Reading the interface between a minibinder and GlbO

A helix-borne tryptophan, in the company of methionines, leucines and other aromatic residues, marks the binding site on GlbO, a group 2 truncated hemoglobin from Actinomycetota. Several arginines add positive charge. Every structure and outcome here comes from computational prediction, and none has been confirmed by experiment.

The target sequence is: MPTDSPRSVVPLTPTGQPAPTQSFYEAVGGEATFKRLTDAFYEEVAGDEIMRPLYPEEDLAPAARRLQMFLEQYWGGPHTYSEERGHPRLRMRHAPFTIGERERDAWLRCMRSAMDTVELAPEYDQVMWEYMERAADFMRNS

The starting binder, with 66 residues and three helices, is: EDVFLDFMMLKYLLEKLENGEPMSDEDWDNLDDVLEDLKDFVRRPELIRRMRRAQAAVDEYFRRKQ

Co-folded model of the target and the binder:
């Protein structure tokens, strides 16, 4: 079974016509792509001296799943993230910590490495990477 | 839960509001949750600016709906 995502902006339908309006989510390969991305990201986080202490959990798999759901929804996929926010968030405590330039750079380093493993087509990689840079800048709280 | 996700969701909702995009019931629920989660960060100037921006966007959204 091929798992390849279409390389073009618009995949072909059985009739050879462009599909109806396609989300970025579908264009890059949907759930499989976002799972690979977020698994790879948290693998990098697990070994990163700056990022790892920012996550109190011993098991990062739930964090990876939540980031996956968020990104899928953000890029036009299922609204699973919003639907699951109605469930208890057992670990949420407002313990303050600083996200400065050092943490921003570490987050982006982990994310760049993860995106390299996914190997998106260059035009999609550029769009997603620019988003990640802006998100990391927005996360800074010092 | 995850402060990074709270910021990412806030960024998304903020941009949506500022661009005049329709807000779903889900979007409003997520905004309420995110703002509640982030209230304790008031002493961080960068975060305060983001929270003020979010409040202004909400105020403008409702003004347009009048």
């Amino acid at each position: 079974m091929p798992t390849d995502s279409p390389r073009s902006v618009v995949p072909l339908t059985p009739t050879g016509q462009p599909a109806p309006t396609q989300s970025f989510y579908e264009a890059v390969g949907g759930e499989a792509t976002f799972k690979r991305l977020t698994d790879a990201f948290y693998e990098e986080v697990a070994g990163d001296e700056i990022m790892r202490p920012l996550y109190p959990e011993e098991d990062l798999a739930p964090a990876a799943r939540r980031l996956q759901m968020f990104l899928e929804q953000y890029w036009g996929g299922p609204h699973t993230y919003s639907e699951e926010r109605g469930h208890p968030r057992l670990r949420m405590r407002h313990a303050p910590f600083t996200i400065g330039e050092r943490e921003r750079d570490a987050w982006l380093r982990c994310m760049r490495s993860a995106m390299d493993t996914v190997e998106l087509a260059p035009e999609y990689d550029q769009v997603m990477w620019e988003y990640m840079e802006r998100a990391a800048d927005f996360m800074r709280n010092s | 839960e995850d402060v990074f996700l709270d910021f990412m969701m806030l960024k998304y909702l903020l941009e949506k509001l500022e661009n005049g995009e329709p807000m779903s019931d889900e979007d409003w629920d997520n905004l309420d949750d995110v703002l509640e989660d982030l209230k304790d960060f008031v002493r961080r100037p960068e975060l305060i600016r983001r929270m003020r921006r979010a409040q202004a966007a909400v105020d403008e959204y409702f003004r347009r709906k009048q």

Each variant mutates the binder, building on the best design so far, and is carried forward only where stated.

1. Binder F41, in helix 2, rests against target P96. In which direction should F41L shift affinity? In neither; predicted affinity is about the same. The leucine meets target H94 instead, apparently trading one loop contact for another.

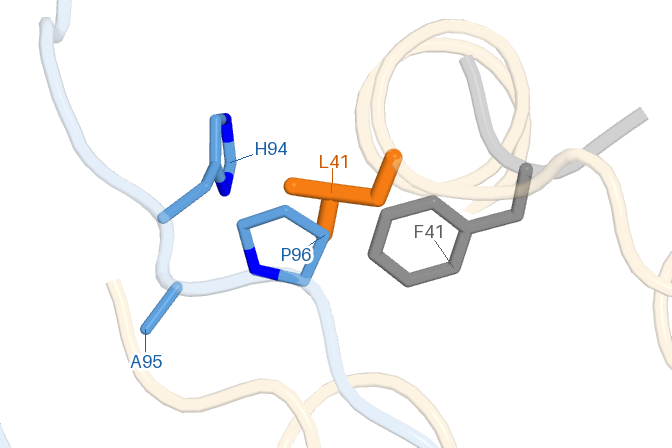
F41L near target H94, A95 and P96, with the old binder laid onto the new pose, the old side chain gray, the new one orange and target residues blue. These views use one predicted model apiece and draw its polar contacts as dashes; the text goes by what most predictions agree on, which may be fewer bonds.

2. Binder F7, in helix 1, touches target I99, F138 and M139. Might F7M be expected to bind more poorly? No; binding should be similar. Methionine gives up I99 but keeps the other two, suggesting that a flexible nonpolar chain can replace the ring.

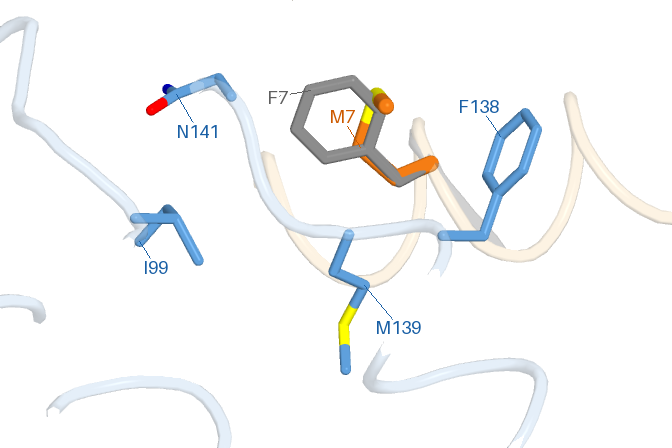
F7M beside target I99, F138 and M139.

3. Binder D37, in helix 2, forms a salt bridge with target R85 and touches M92. Following D37T, how does the binder compare with the best design so far? It is predicted to bind comparably. Threonine loses both contacts but hydrogen-bonds to target R91, which may compensate.

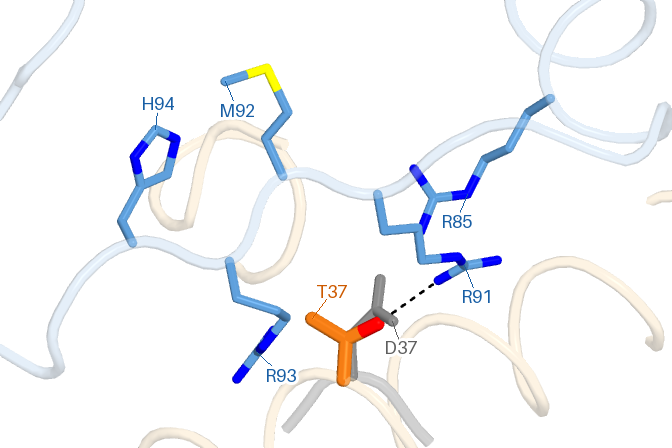
D37T with target R85, R91 and M92.

4. In helix 1, binder V3 touches target F97, D6 pairs with target R85, and F7 meets target I99, F138 and M139. How does V3I/D6S/F7M stack up? Roughly level in predicted binding. I3 and S6 find no steady partner, while M7 retains F138 and M139, so the lost contacts seem dispensable.

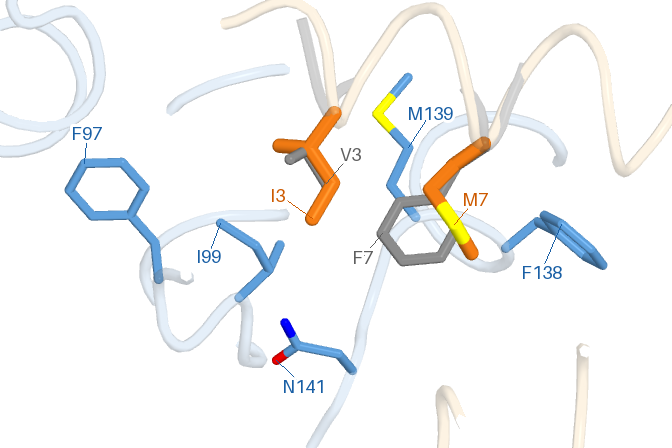
F7M and V3I near target F97, I99, F138 and M139.

5. Binder L5, in helix 1, lies against target R66, L67 and F70. Is it true that L5H would impair recognition? No; modelled recognition holds steady. Histidine keeps R66 and L67 and exchanges F70 for target Y81, where a hydrogen bond may offset the lost nonpolar contact.

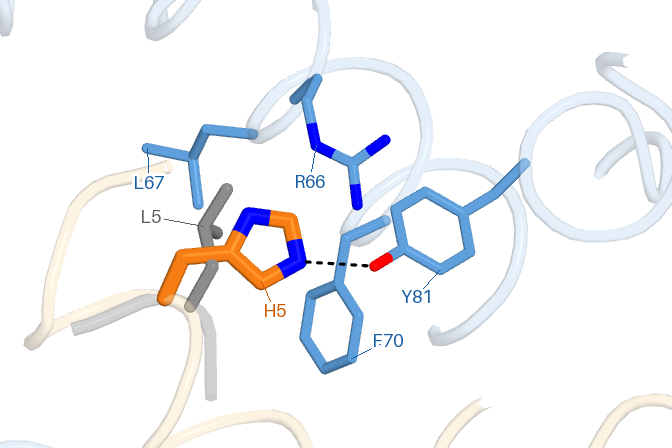
L5H among target R66, L67, F70 and Y81.

6. Along helix 1, binder L5 touches target R66, L67 and F70, M8 reaches target L67, F70, W107, Y131 and A135, and E15 has no steady partner. Which way should L5N/M8A/E15Y move affinity? Downward; predicted affinity drops. The variant cannot be placed reliably, so its contacts are unknown. Losing two sizeable hydrophobic side chains is a plausible cause, but no mutation can be singled out.

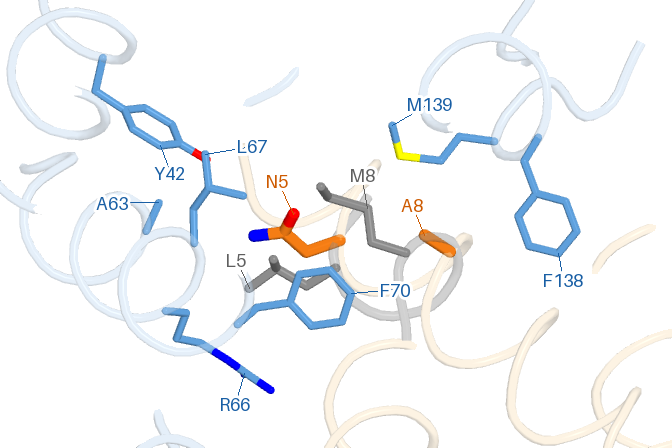
M8A and L5N with target R66, L67, F70 and M139.

7. Binder loop residue E1 contacts target R66 and M92, E15 lacks a partner, and loop residue R44 meets target N141 and the F97 backbone. Might E1Y/E15V/R44Y bind more poorly? No; similar binding is expected. Y1 makes a backbone hydrogen bond with target E57, V15 touches target S5, and Y44 keeps the arginine's partners. The three charges seem unnecessary.

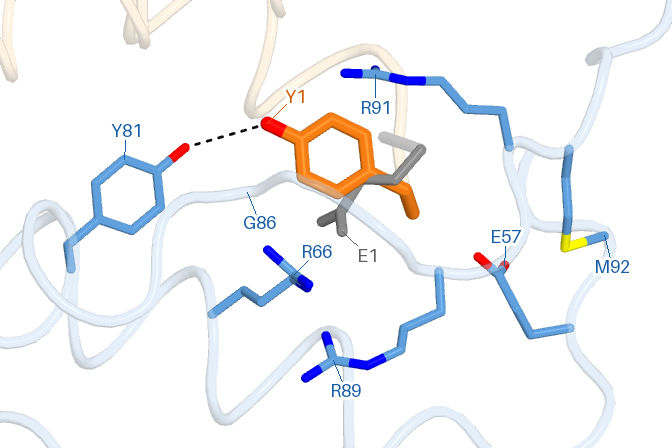
E1Y near target E57, R66 and M92.

8. Binder E1 and D6 form salt bridges with target R66 and R85, respectively, and F41 touches target P96. After E1I/D6Y/F41S, how does the binder compare? Predicted binding is comparable. I1 settles against target L54, P56, M92 and F97, Y6 meets M92, and S41 only grazes the target. New packing, along with salt bridges from binder D2 and D29, may balance the losses.

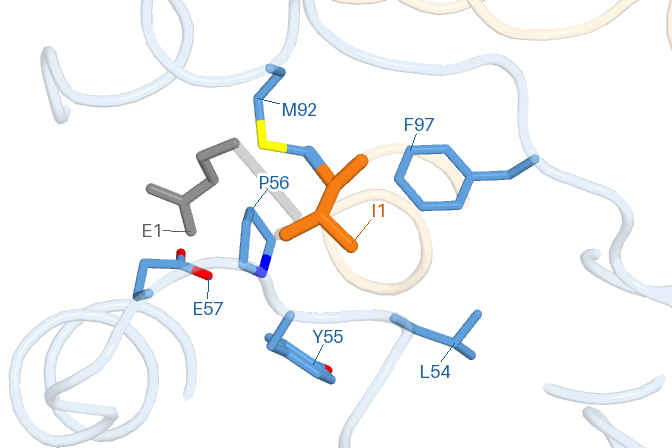
E1I near target L54, P56, M92 and F97, with the old binder laid onto the new pose.

9. Binder E1 pairs with target R66 and touches M92. How does E1Y alone stack up against the best design so far? About level, by prediction. Tyrosine lies against target Y55 and P56, while binder D2 takes over the R66 salt bridge, perhaps cushioning the change.

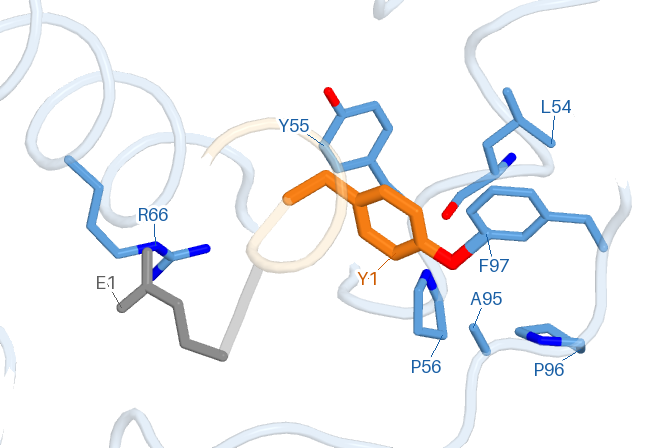
E1Y near target Y55, P56 and R66, with the old binder laid onto the new pose.

10. Binder F4, in helix 1, nestles among target M51, L54, Y55, I99, W107 and M139. Is it true that F4I would impair recognition? No; predicted recognition stays steady. Isoleucine retains only M139, and the contacts do not explain why so much lost packing is tolerated.

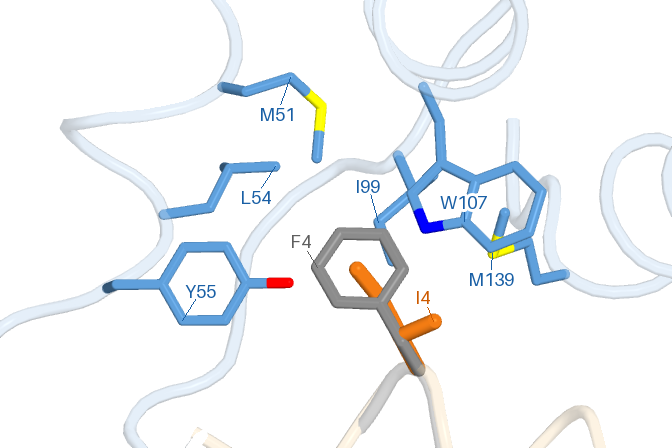
F4I with target M51, L54, Y55, I99, W107 and M139.

11. Binder M9, in helix 1, sits against target F70 and Y81. In which direction should M9V shift affinity? Sharply upward; predicted binding is far better, and M9V is carried forward. Valine touches the same pair, while binder Y12 gains contact with F70 and binder F41 with target F97. A shorter, less flexible side chain may let the helix seat better.

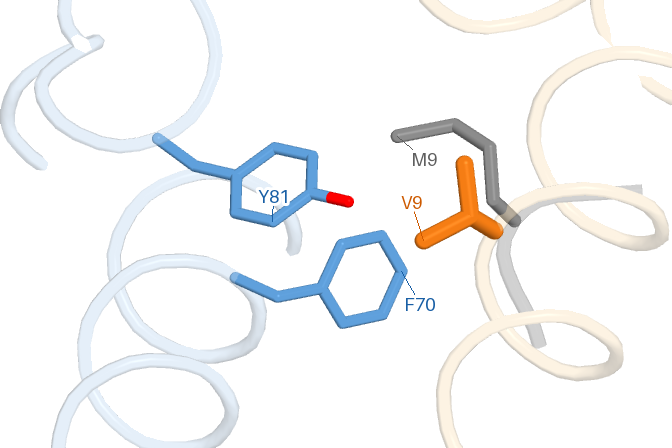
M9V against target F70 and Y81.

12. Binder E26, in helix 2, touches target S82. Might E26D be expected to bind more poorly? No; binding should be similar. Aspartate keeps S82 and forms a salt bridge with target R85 as binder D33 loses its own, probably an even exchange.

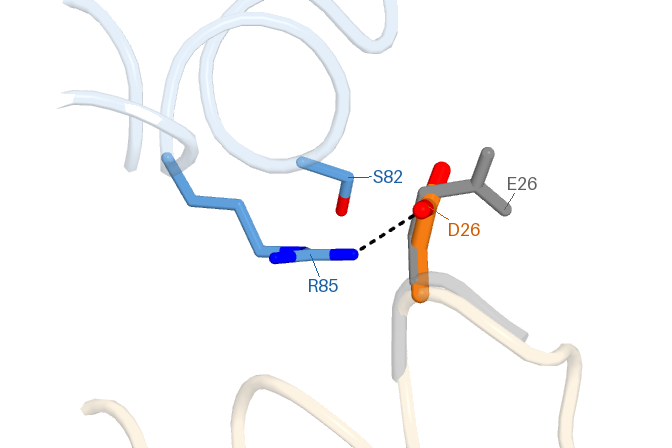
E26D beside target S82 and R85.

13. In helix 1, binder V3 touches target F97, F7 meets target I99, F138 and M139, and Y12 lies against target F70 and Y74. Following V3I/F7L/Y12M, how does the binder compare? It is predicted to bind worse. These positions keep their partners except I99, but the binder shifts on the target. Removing two aromatic rings may loosen the fit, although the mutations' effects cannot be separated.

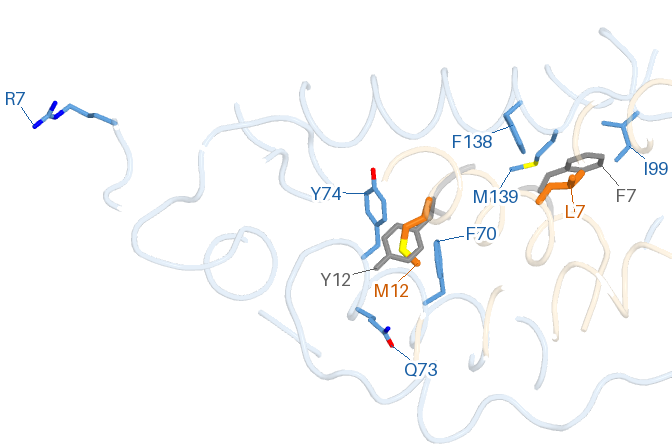
F7L and Y12M with target F70, Y74, I99, F138 and M139.

14. Binder K11, in helix 1, lies against target R134, A135 and F138. How does K11M stack up against the best design so far? Far ahead in predicted binding, and it is kept alongside M9V. Methionine holds A135 and F138 and reaches target Y131. The gain likely comes from removing a positive charge beside R134 while giving this patch a nonpolar chain of similar length.

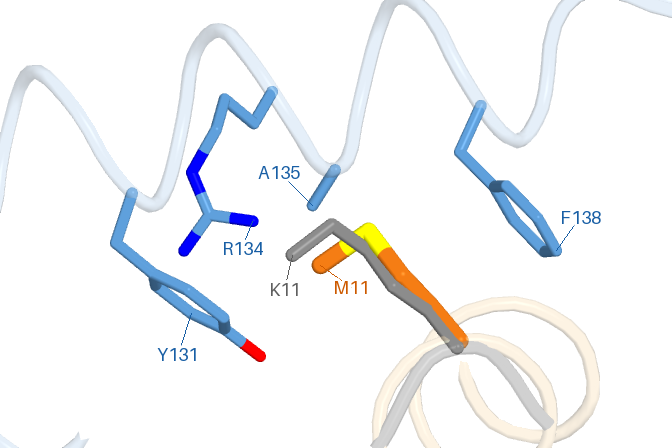
K11M among target Y131, R134, A135 and F138.

15. Binder M8 now sits among target L67, F70, W107, Y131 and M139. Is it true that M8W would impair recognition? Yes; predicted recognition suffers. Tryptophan adds target L71, M111, M132 and A135 and hydrogen-bonds to Y131. More contact need not mean a better fit: the rigid rings may crowd a pocket that accommodates flexible methionine.

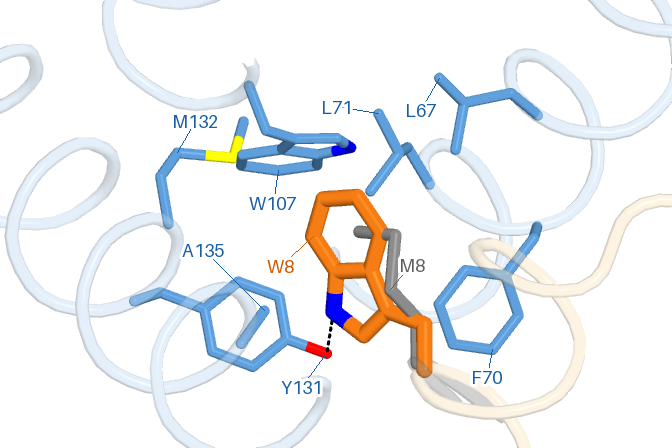
M8W with target L67, F70, L71, W107 and Y131.

16. Binder E15, in helix 1, has no lasting contact with the target. Which way should E15D move affinity? Neither way; predicted affinity is essentially unchanged. Aspartate gains a salt bridge with target R134, but the cost of displacing water from the charges may cancel the benefit.

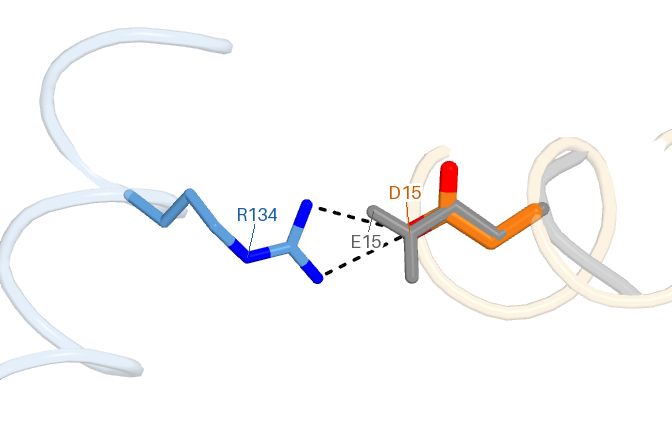
E15D beside target R134.

17. Binder F41 now touches target P96 and F97 and makes a backbone hydrogen bond with N141. Might F41Y bind more poorly? No; similar binding is expected. Tyrosine loses that bond but keeps P96 and F97, suggesting that its hydroxyl adds little.

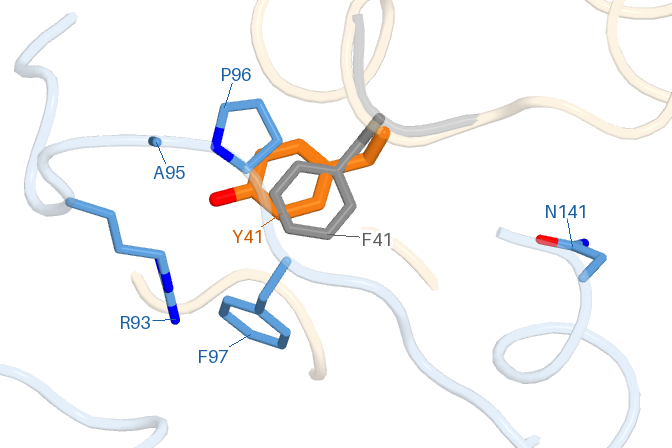
F41Y near target P96, F97 and N141.

18. In the best design so far, D6 pairs with target R85, F7 touches target I99, F138 and M139, and E15 is unpartnered. Following D6S/F7M/E15D, how does the binder compare? It is predicted to bind better, and all three mutations are kept. S6 has no steady contact, M7 retains F138 and M139, and D15 pairs with target R134, while binder F41 now reaches I99. Each mutation appears earlier in a variant that ranks level, so the benefit may depend on their combination or on V9 and M11 being present.

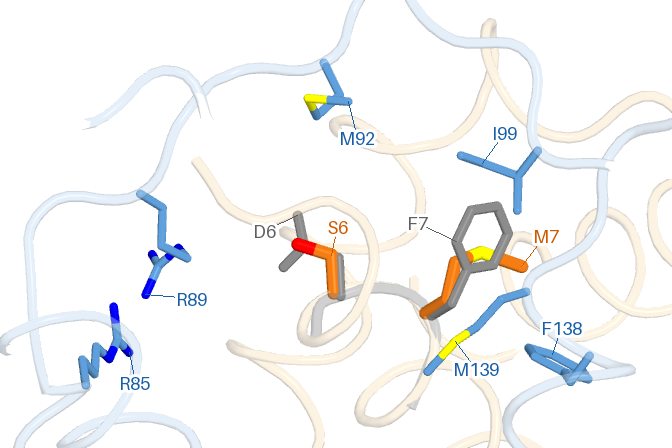
F7M and D6S with target R85, I99, F138 and M139.

19. Binder loop residue D2 touches target Y55, F4 meets target M51, L54, Y55, I99, W107 and M139, and M8 meets target L67, F70, W107, Y131 and M139. How does D2Y/F4L/M8I stack up? Far behind in predicted binding. Y2 moves to target L90, L4 keeps Y55, I99 and M139, and I8 keeps only F70 and M139. Poorer filling around W107 is a plausible cause. The tolerance of F4I casts suspicion on M8I without isolating it.

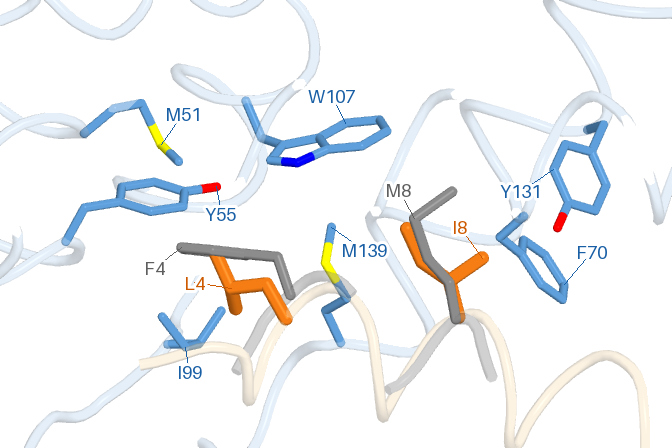
F4L and M8I with target Y55, F70, I99, W107 and M139.

The best design overall is variant 18, which carries D6S/F7M/M9V/K11M/E15D, has a confidently modelled interface and is predicted to bind far better than the start. Its sequence is: EDVFLSMMVLMYLLDKLENGEPMSDEDWDNLDDVLEDLKDFVRRPELIRRMRRAQAAVDEYFRRKQ

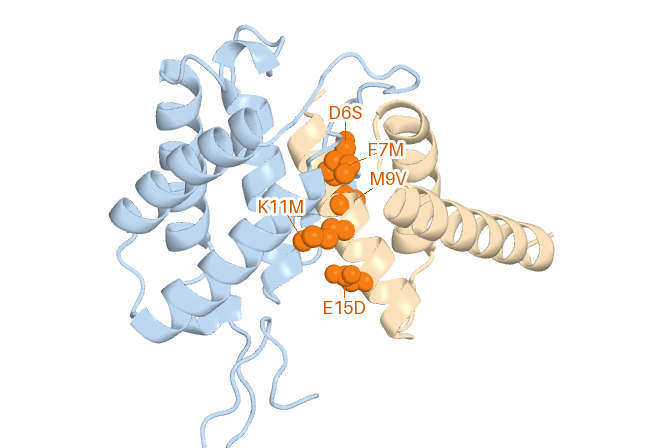
The final complex, with the target pale blue, the binder pale orange and side chains that differ from the start as orange spheres.

The predictions favor a binder whose helix 1 presents a well-fitted hydrophobic face: F4 and M8 beside target W107, V9 and Y12 against target F70, and M7, L10 and M11 against target F138. The clearest preferences are for compact valine at position 9 and an uncharged, nonpolar chain at position 11. Position 8 favors methionine, since every variant that replaces it falls behind, though only tryptophan is tested alone.

Elsewhere the predictions allow more latitude. Binder position 4 accepts isoleucine, position 5 histidine, and position 7 either phenylalanine or methionine, while single mutations at positions 1, 15, 26, 37 and 41 change little, even when they add a salt bridge. The predictions argue against a positive charge beside target R134, excess bulk at position 8, and combined mutations that pare down several of helix 1's large hydrophobic side chains at once.